Student: The target, a glutaredoxin domain-containing protein from Pentapetalae, has a lone tryptophan just before its C terminus. Its sequence is: MQTPTPTKVHELVAENTVIVFGQRGCCMCYVMKLLLLGLGVNPAIFGLDDGDVEDVSNELLKISGESSVELPVVFVGGKLFGGLERLMAMHITGELVPILKEAKALWL

The starting nanobody, numbered sequentially rather than by an antibody scheme, is: QVQLVESGGGLVQAGGSLRLSCAASGFTETIASMRWYRQAPGKEREWVAAINVILGSTYYADSVKGRFTISRDNAKNTVYLQMNSLKPEDTAVYYCNVIAADPGLDTNHYWGQGTQVTVSA

Predicted structure:
Amino acid sequence: MQTPTPTKVHELVAENTVIVFGQRGCCMCYVMKLLLLGLGVNPAIFGLDDGDVEDVSNELLKISGESSVELPVVFVGGKLFGGLERLMAMHITGELVPILKEAKALWL
Amino acid sequence: QVQLVESGGGLVQAGGSLRLSCAASGFTETIASMRWYRQAPGKEREWVAAINVILGSTYYADSVKGRFTISRDNAKNTVYLQMNSLKPEDTAVYYCNVIAADPGLDTNHYWGQGTQVTVSA
């Protein structure tokens, strides 16, 4: 994987309705992927090598406007949604499916 | 080797019922979703129903809600579509679709060959 540029990270977030950023081989990325696939979402997955984590995380912070980010994270409709814990919390409250529908991420 | 085998199609009069089955075998990946699609002559393939294998939740197209039920046999990796109150517009080839992924983040879509359902007026 070539070093991602700020433009590349921005393009990935803008061009993918749902995208997960995570370290390559991360178990939590896999769980997030399975959950989203089961809900009828086809997420893009961007797996980072260890050398890219800091640079990509900094760019994701700039895009989101947040003070910190812990991988893995999912972006929905160009906006930071959160990690696995947030995904599960929003599913439990029944808020996740409406958010995905509003972003036009569900194909069901 | 992965196989999806649909069965249970046939000819039925309007108002009747059919039960479709799709037996999934040969998967080394984790199945995330099992789905039914249909395609009528001259039309695009359309989604009918889905089951989230992880959570067990089920979803339906508006055109079939209340008439069709998707279910799964956990022990056999088999998904069913119970079709009640069938209408001539339900006439189509019905396809089983399975979405699976492995820990390497690869996602694969698998399709069956389809089973014909014909509903006569």

Where do they meet?

Tutor: Beside that tryptophan, W107, along the target's helical stretch from Y30 to G38. Every structure and outcome here is computed, with no experiment to confirm it. Each variant is built on the current lead and compared with it.

Student: Does N52L+I54D+L55D leave affinity intact?

Tutor: No, predicted affinity drops. In CDR2, N52 hydrogen-bonds to the target's G38 backbone, while I54 and L55 cover its L34, L35 and H91. The variant cannot be placed reliably. Charges probably suit that greasy patch poorly, though no mutation is isolated.

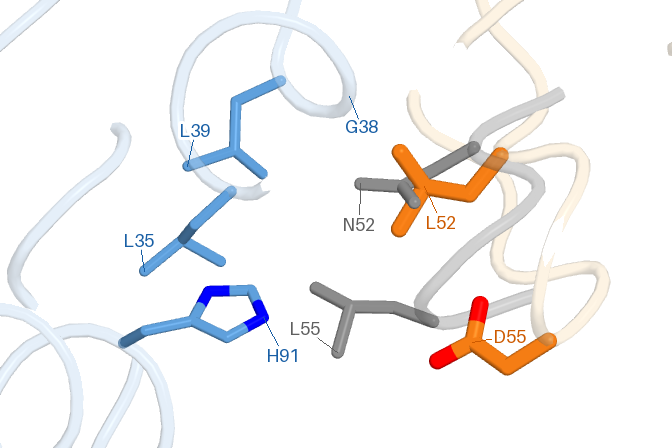
N52L and L55D near target L35, G38 and H91, with old side chains gray, new ones orange and target residues blue. Dashes in these pictures mark polar contacts in a single prediction; the discussion ignores those that don't recur across predictions.

Student: How does N52D alone compare?

Tutor: It closely matches the lead in the prediction and is not kept. Aspartate still touches target G38 but cannot donate a hydrogen bond to its backbone. Binder S57 gains one to target H91, perhaps compensating.

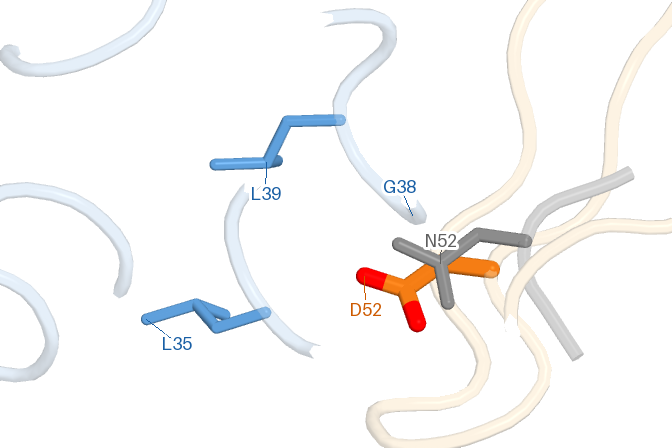
N52D beside target L35, G38 and L39.

Student: Would skipping T30E+A101W+H109W mean missing a better binder?

Tutor: No, predicted binding declines. T30 in CDR1 and the backbone of A101 in CDR3 both hydrogen-bond to target Y30, while H109 has no stable partner. The variant's pose is uncertain, so crowding around Y30 is only a guess.

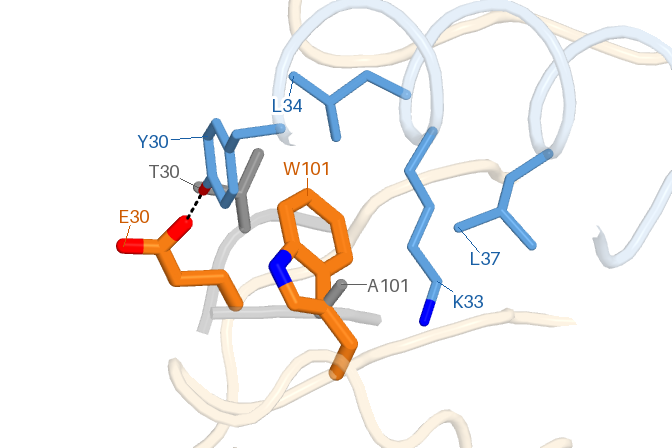
A101W and T30E near target Y30, K33 and L34.

Student: Does N52Y+L55P+A101Y weaken or strengthen the association?

Tutor: It is predicted to weaken it, leaving no dependable pose. Proline replaces the leucine against target L35 and H91, and large rings replace small interface residues. Any of these could be responsible.

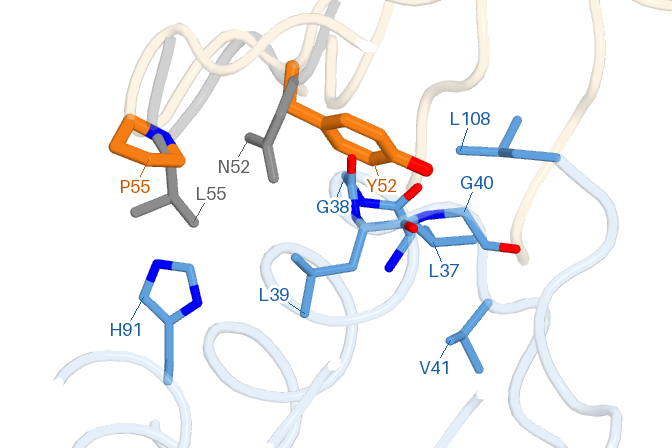
N52Y and L55P, laid onto the earlier pose, near target G38, L39 and H91.

Student: Does D102V leave binding intact?

Tutor: No, it impairs modelled binding, and the pose becomes uncertain. D102 only grazes target Y30, so contacts explain little. It may help shape CDR3.

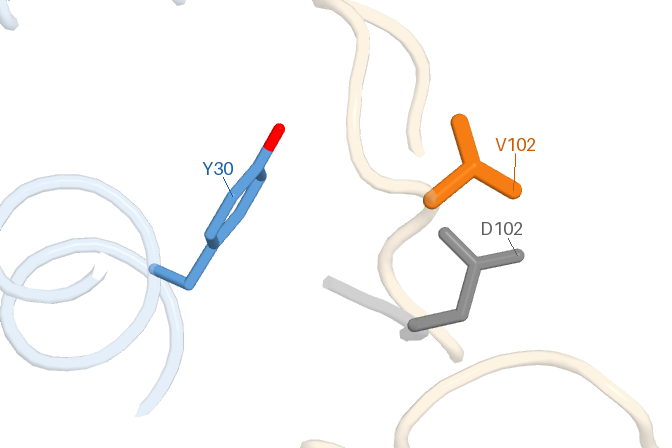
D102V beside target Y30.

Student: Is affinity preserved with I99L?

Tutor: No, computed affinity falls. I99 in CDR3 rests against target L37, and the leucine version finds no clear placement. Both are hydrophobic, so the branching of the side chain probably matters.

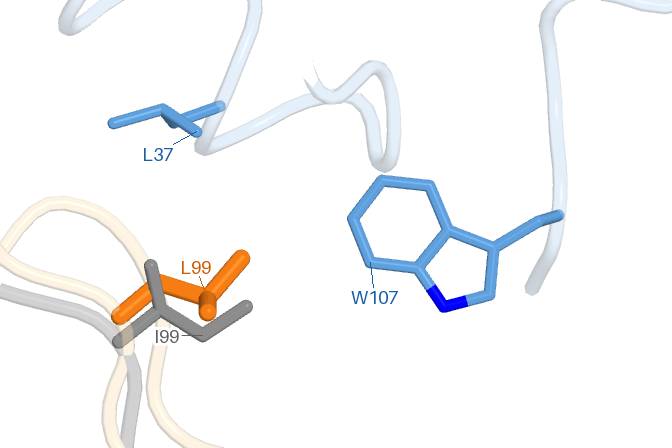
I99L near target L37 and W107.

Student: How does S33I compare with the current lead?

Tutor: It falls short in the prediction. This CDR1 serine brushes target L37 and G38. Isoleucine gives no trustworthy pose, perhaps because there is little room against the helix.

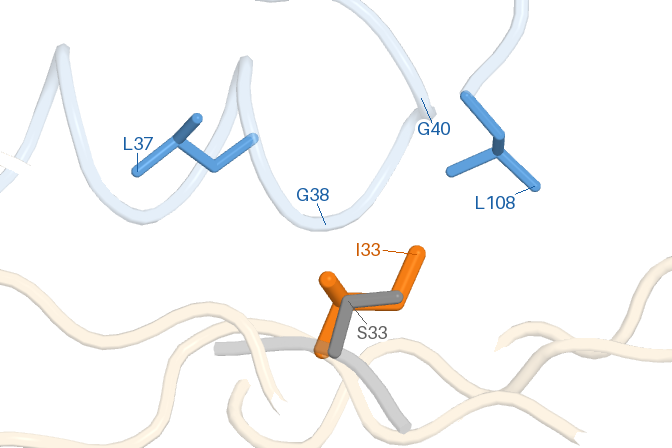
S33I near target L37 and G38.

Student: Would passing over R35L cost us a better binder?

Tutor: No, binding is expected to decline. Binder R35, at the end of CDR1, hydrogen-bonds to the target's L37 backbone and lies against its W107. Leucine lacks both the reach and the donor groups, which may be why the pose becomes unreliable.

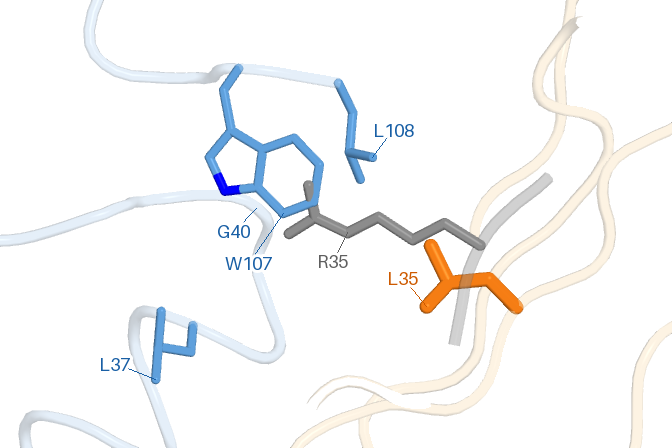
R35L near target L37, W107 and L108.

Student: Does N108Y weaken or strengthen the association?

Tutor: It strengthens the predicted association and becomes the current lead. Neither residue at this CDR3 position makes lasting contact with the target. Binder L105 now leans on target K33, so the effect may come indirectly through the loop.

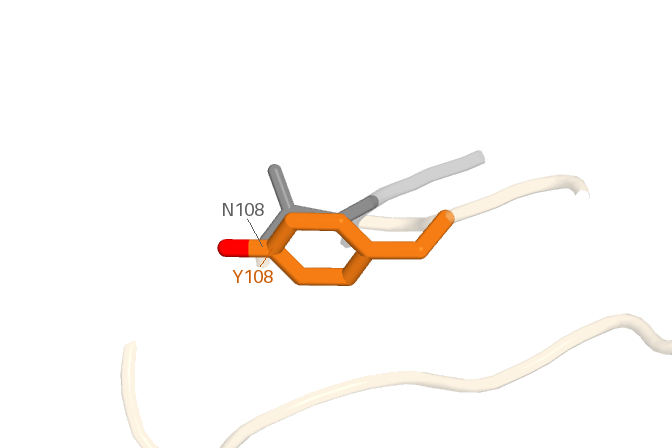
N108Y, with no target residue close enough to draw.

Student: Does binding survive N52F+D102A+L105Y?

Tutor: No, predicted binding is far worse, with no credible pose. In CDR3, L105 fits among target Y30, K33 and I45, where tyrosine may be too large. But N52 at target G38 and D102 near Y30 also change, so the blame cannot be assigned.

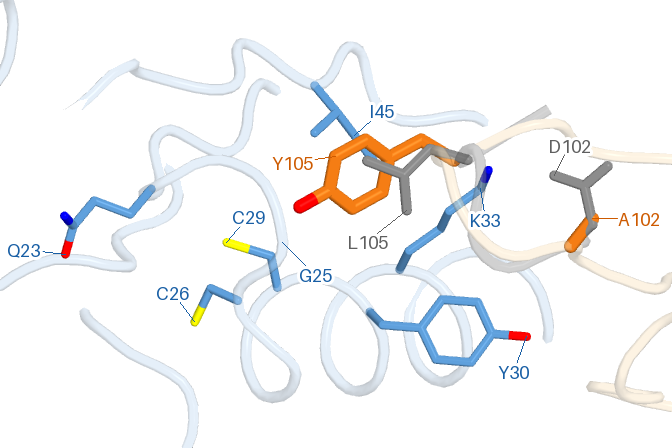
L105Y and D102A near target Y30, K33 and I45.

Student: Does N52H leave affinity intact?

Tutor: Predicted affinity actually increases, making this the current lead. Here asparagine only touches target G38. Histidine hydrogen-bonds to the target's L35 backbone and nestles against L35, G38 and L39. Binder Y59 also reaches target L39, and binder T107 bonds to N42. A compact ring with a hydrogen-bond donor seems to suit this spot. Leucine, tyrosine and phenylalanine appear only alongside other mutations, so they remain hard to judge.

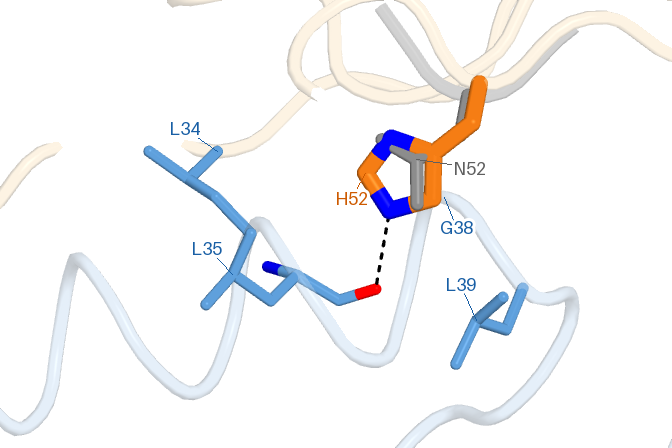
N52H beside target L35, G38 and L39.

Student: How does I54Y+L55R+A101D measure up?

Tutor: It falls far short in the prediction and has no settled pose. I54 and L55 cover target L34, L35, M88 and H91, while A101 bonds to Y30. Added bulk and charge plausibly disturb those fits, but their effects cannot be separated.

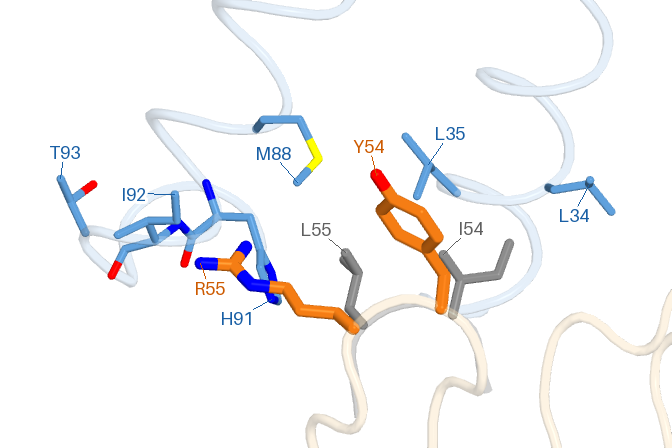
L55R and I54Y, laid onto the earlier pose, near target L34, L35, M88 and H91.

Student: Would leaving out Y59L mean missing a better binder?

Tutor: No, it is predicted to bind about the same, so the lead stands. The CDR2 tyrosine sits against target L39 and V97, whereas leucine just skims those and L108. The ring appears dispensable.

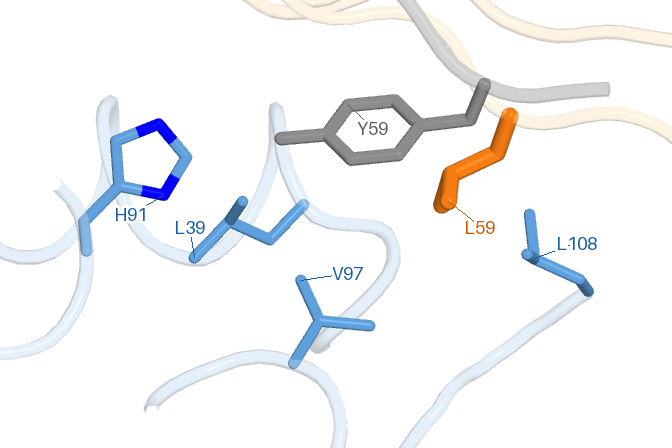
Y59L near target L39, V97 and L108.

Student: Does L55G+D102Y+T107P weaken or strengthen the association?

Tutor: It greatly weakens it in the model. Glycine gives up target L35 and M88, and tyrosine still only grazes Y30. Proline in CDR3 touches target L37 and N42 but loses threonine's hydrogen bonds to K33 and N42. Binder I99 also leaves target L37, and L105 stops resting against Y30 and K33. New contacts from binder R35, H52 and I54 evidently do not compensate.

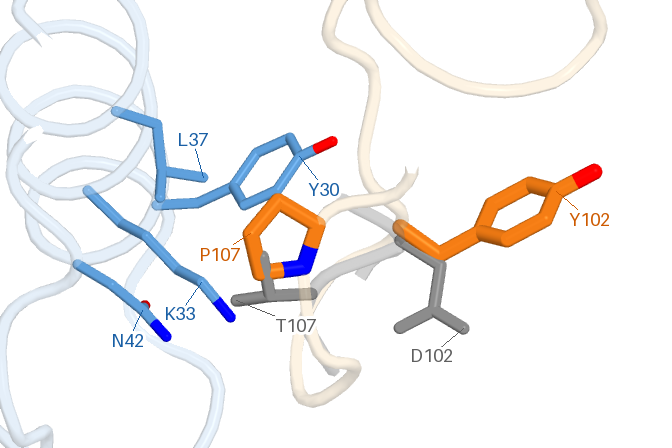
T107P and D102Y near target Y30, K33, L37 and N42.

Student: Does V53A leave binding intact?

Tutor: Yes, predicted binding is essentially untouched, and the mutation is not kept. Neither side chain at this CDR2 position engages the target. Binder I99 and H109 pick up target W107 while I54 loses L35, perhaps an even trade.

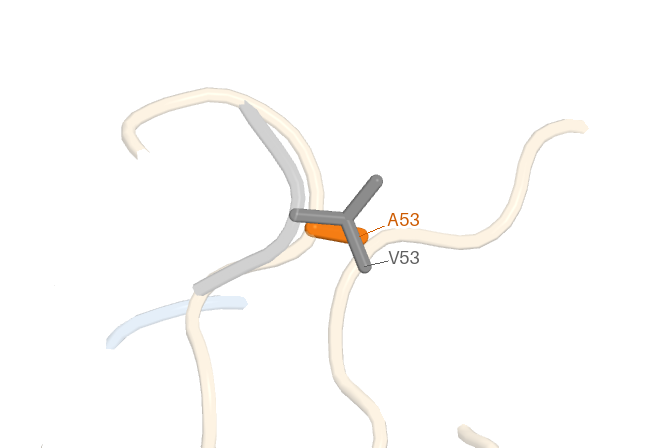
V53A, with no target residue close enough to draw.

Student: Does affinity hold with I31P+Y59L+H109S?

Tutor: Predicted affinity rises, and this becomes the current lead. Binder positions 31 in CDR1 and 109 in CDR3 have no stable contact before or after, and L59 retains target V97 but not L39. Binder S57 bonds to target H91 and L105 reaches C29, though binder K65 approaches the like-charged K101. Y59L alone is neutral, so the other mutations or the combination may help, possibly through loop shape.

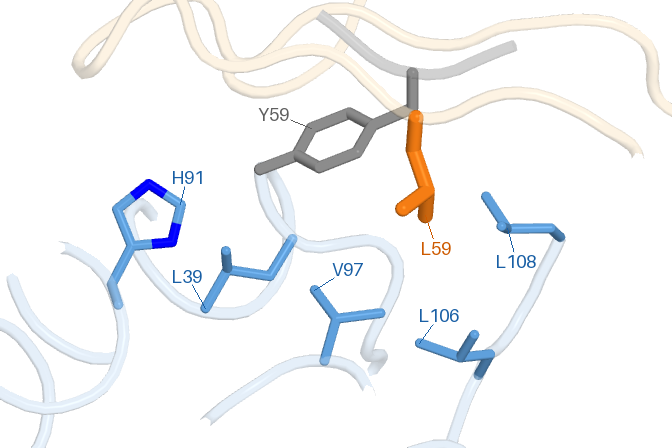
Y59L near target L39, H91 and V97.

Student: Which design is best overall?

Tutor: That one, carrying I31P+N52H+Y59L+N108Y+H109S. It is predicted to bind far better than the start, with moderate confidence in the interface. Its sequence is: QVQLVESGGGLVQAGGSLRLSCAASGFTETPASMRWYRQAPGKEREWVAAIHVILGSTLYADSVKGRFTISRDNAKNTVYLQMNSLKPEDTAVYYCNVIAADPGLDTYSYWGQGTQVTVSA

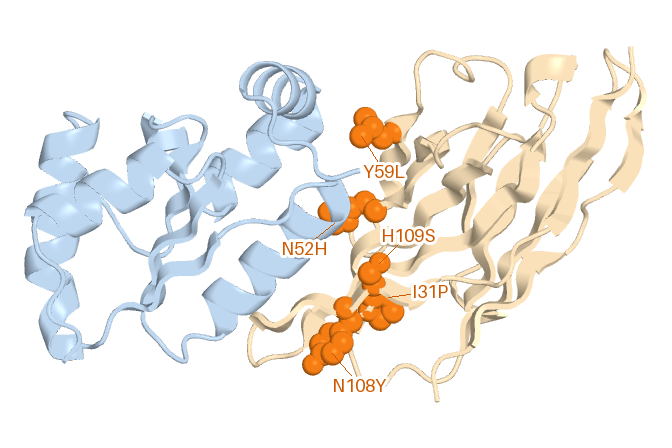
The final complex, with the target pale blue, the binder pale orange and side chains that differ from the start as orange spheres.

Student: So what does this target want from a binder?

Tutor: The predictions favor histidine at binder position 52, bonding to the target's L35 backbone, with hydrophobic I54 and L55 over its L34, L35, M88 and H91. They favor isoleucine at 99 against target L37 and W107, and arginine at 35, which finally bonds to the W107 backbone. Around target Y30 and K33, the best design retains T30, A101, L105 and T107, whose individual importance is untested.

Off the interface, the predictions favor tyrosine at binder 108, while 53 tolerates alanine and 59 leucine. They disfavor S33I, R35L, I99L and D102V individually. Less certainly, since the evidence comes from combinations, they argue against charge at binder 54 and 55, bulk at 101 and 105, and losing the hydrogen bonds of binder T107.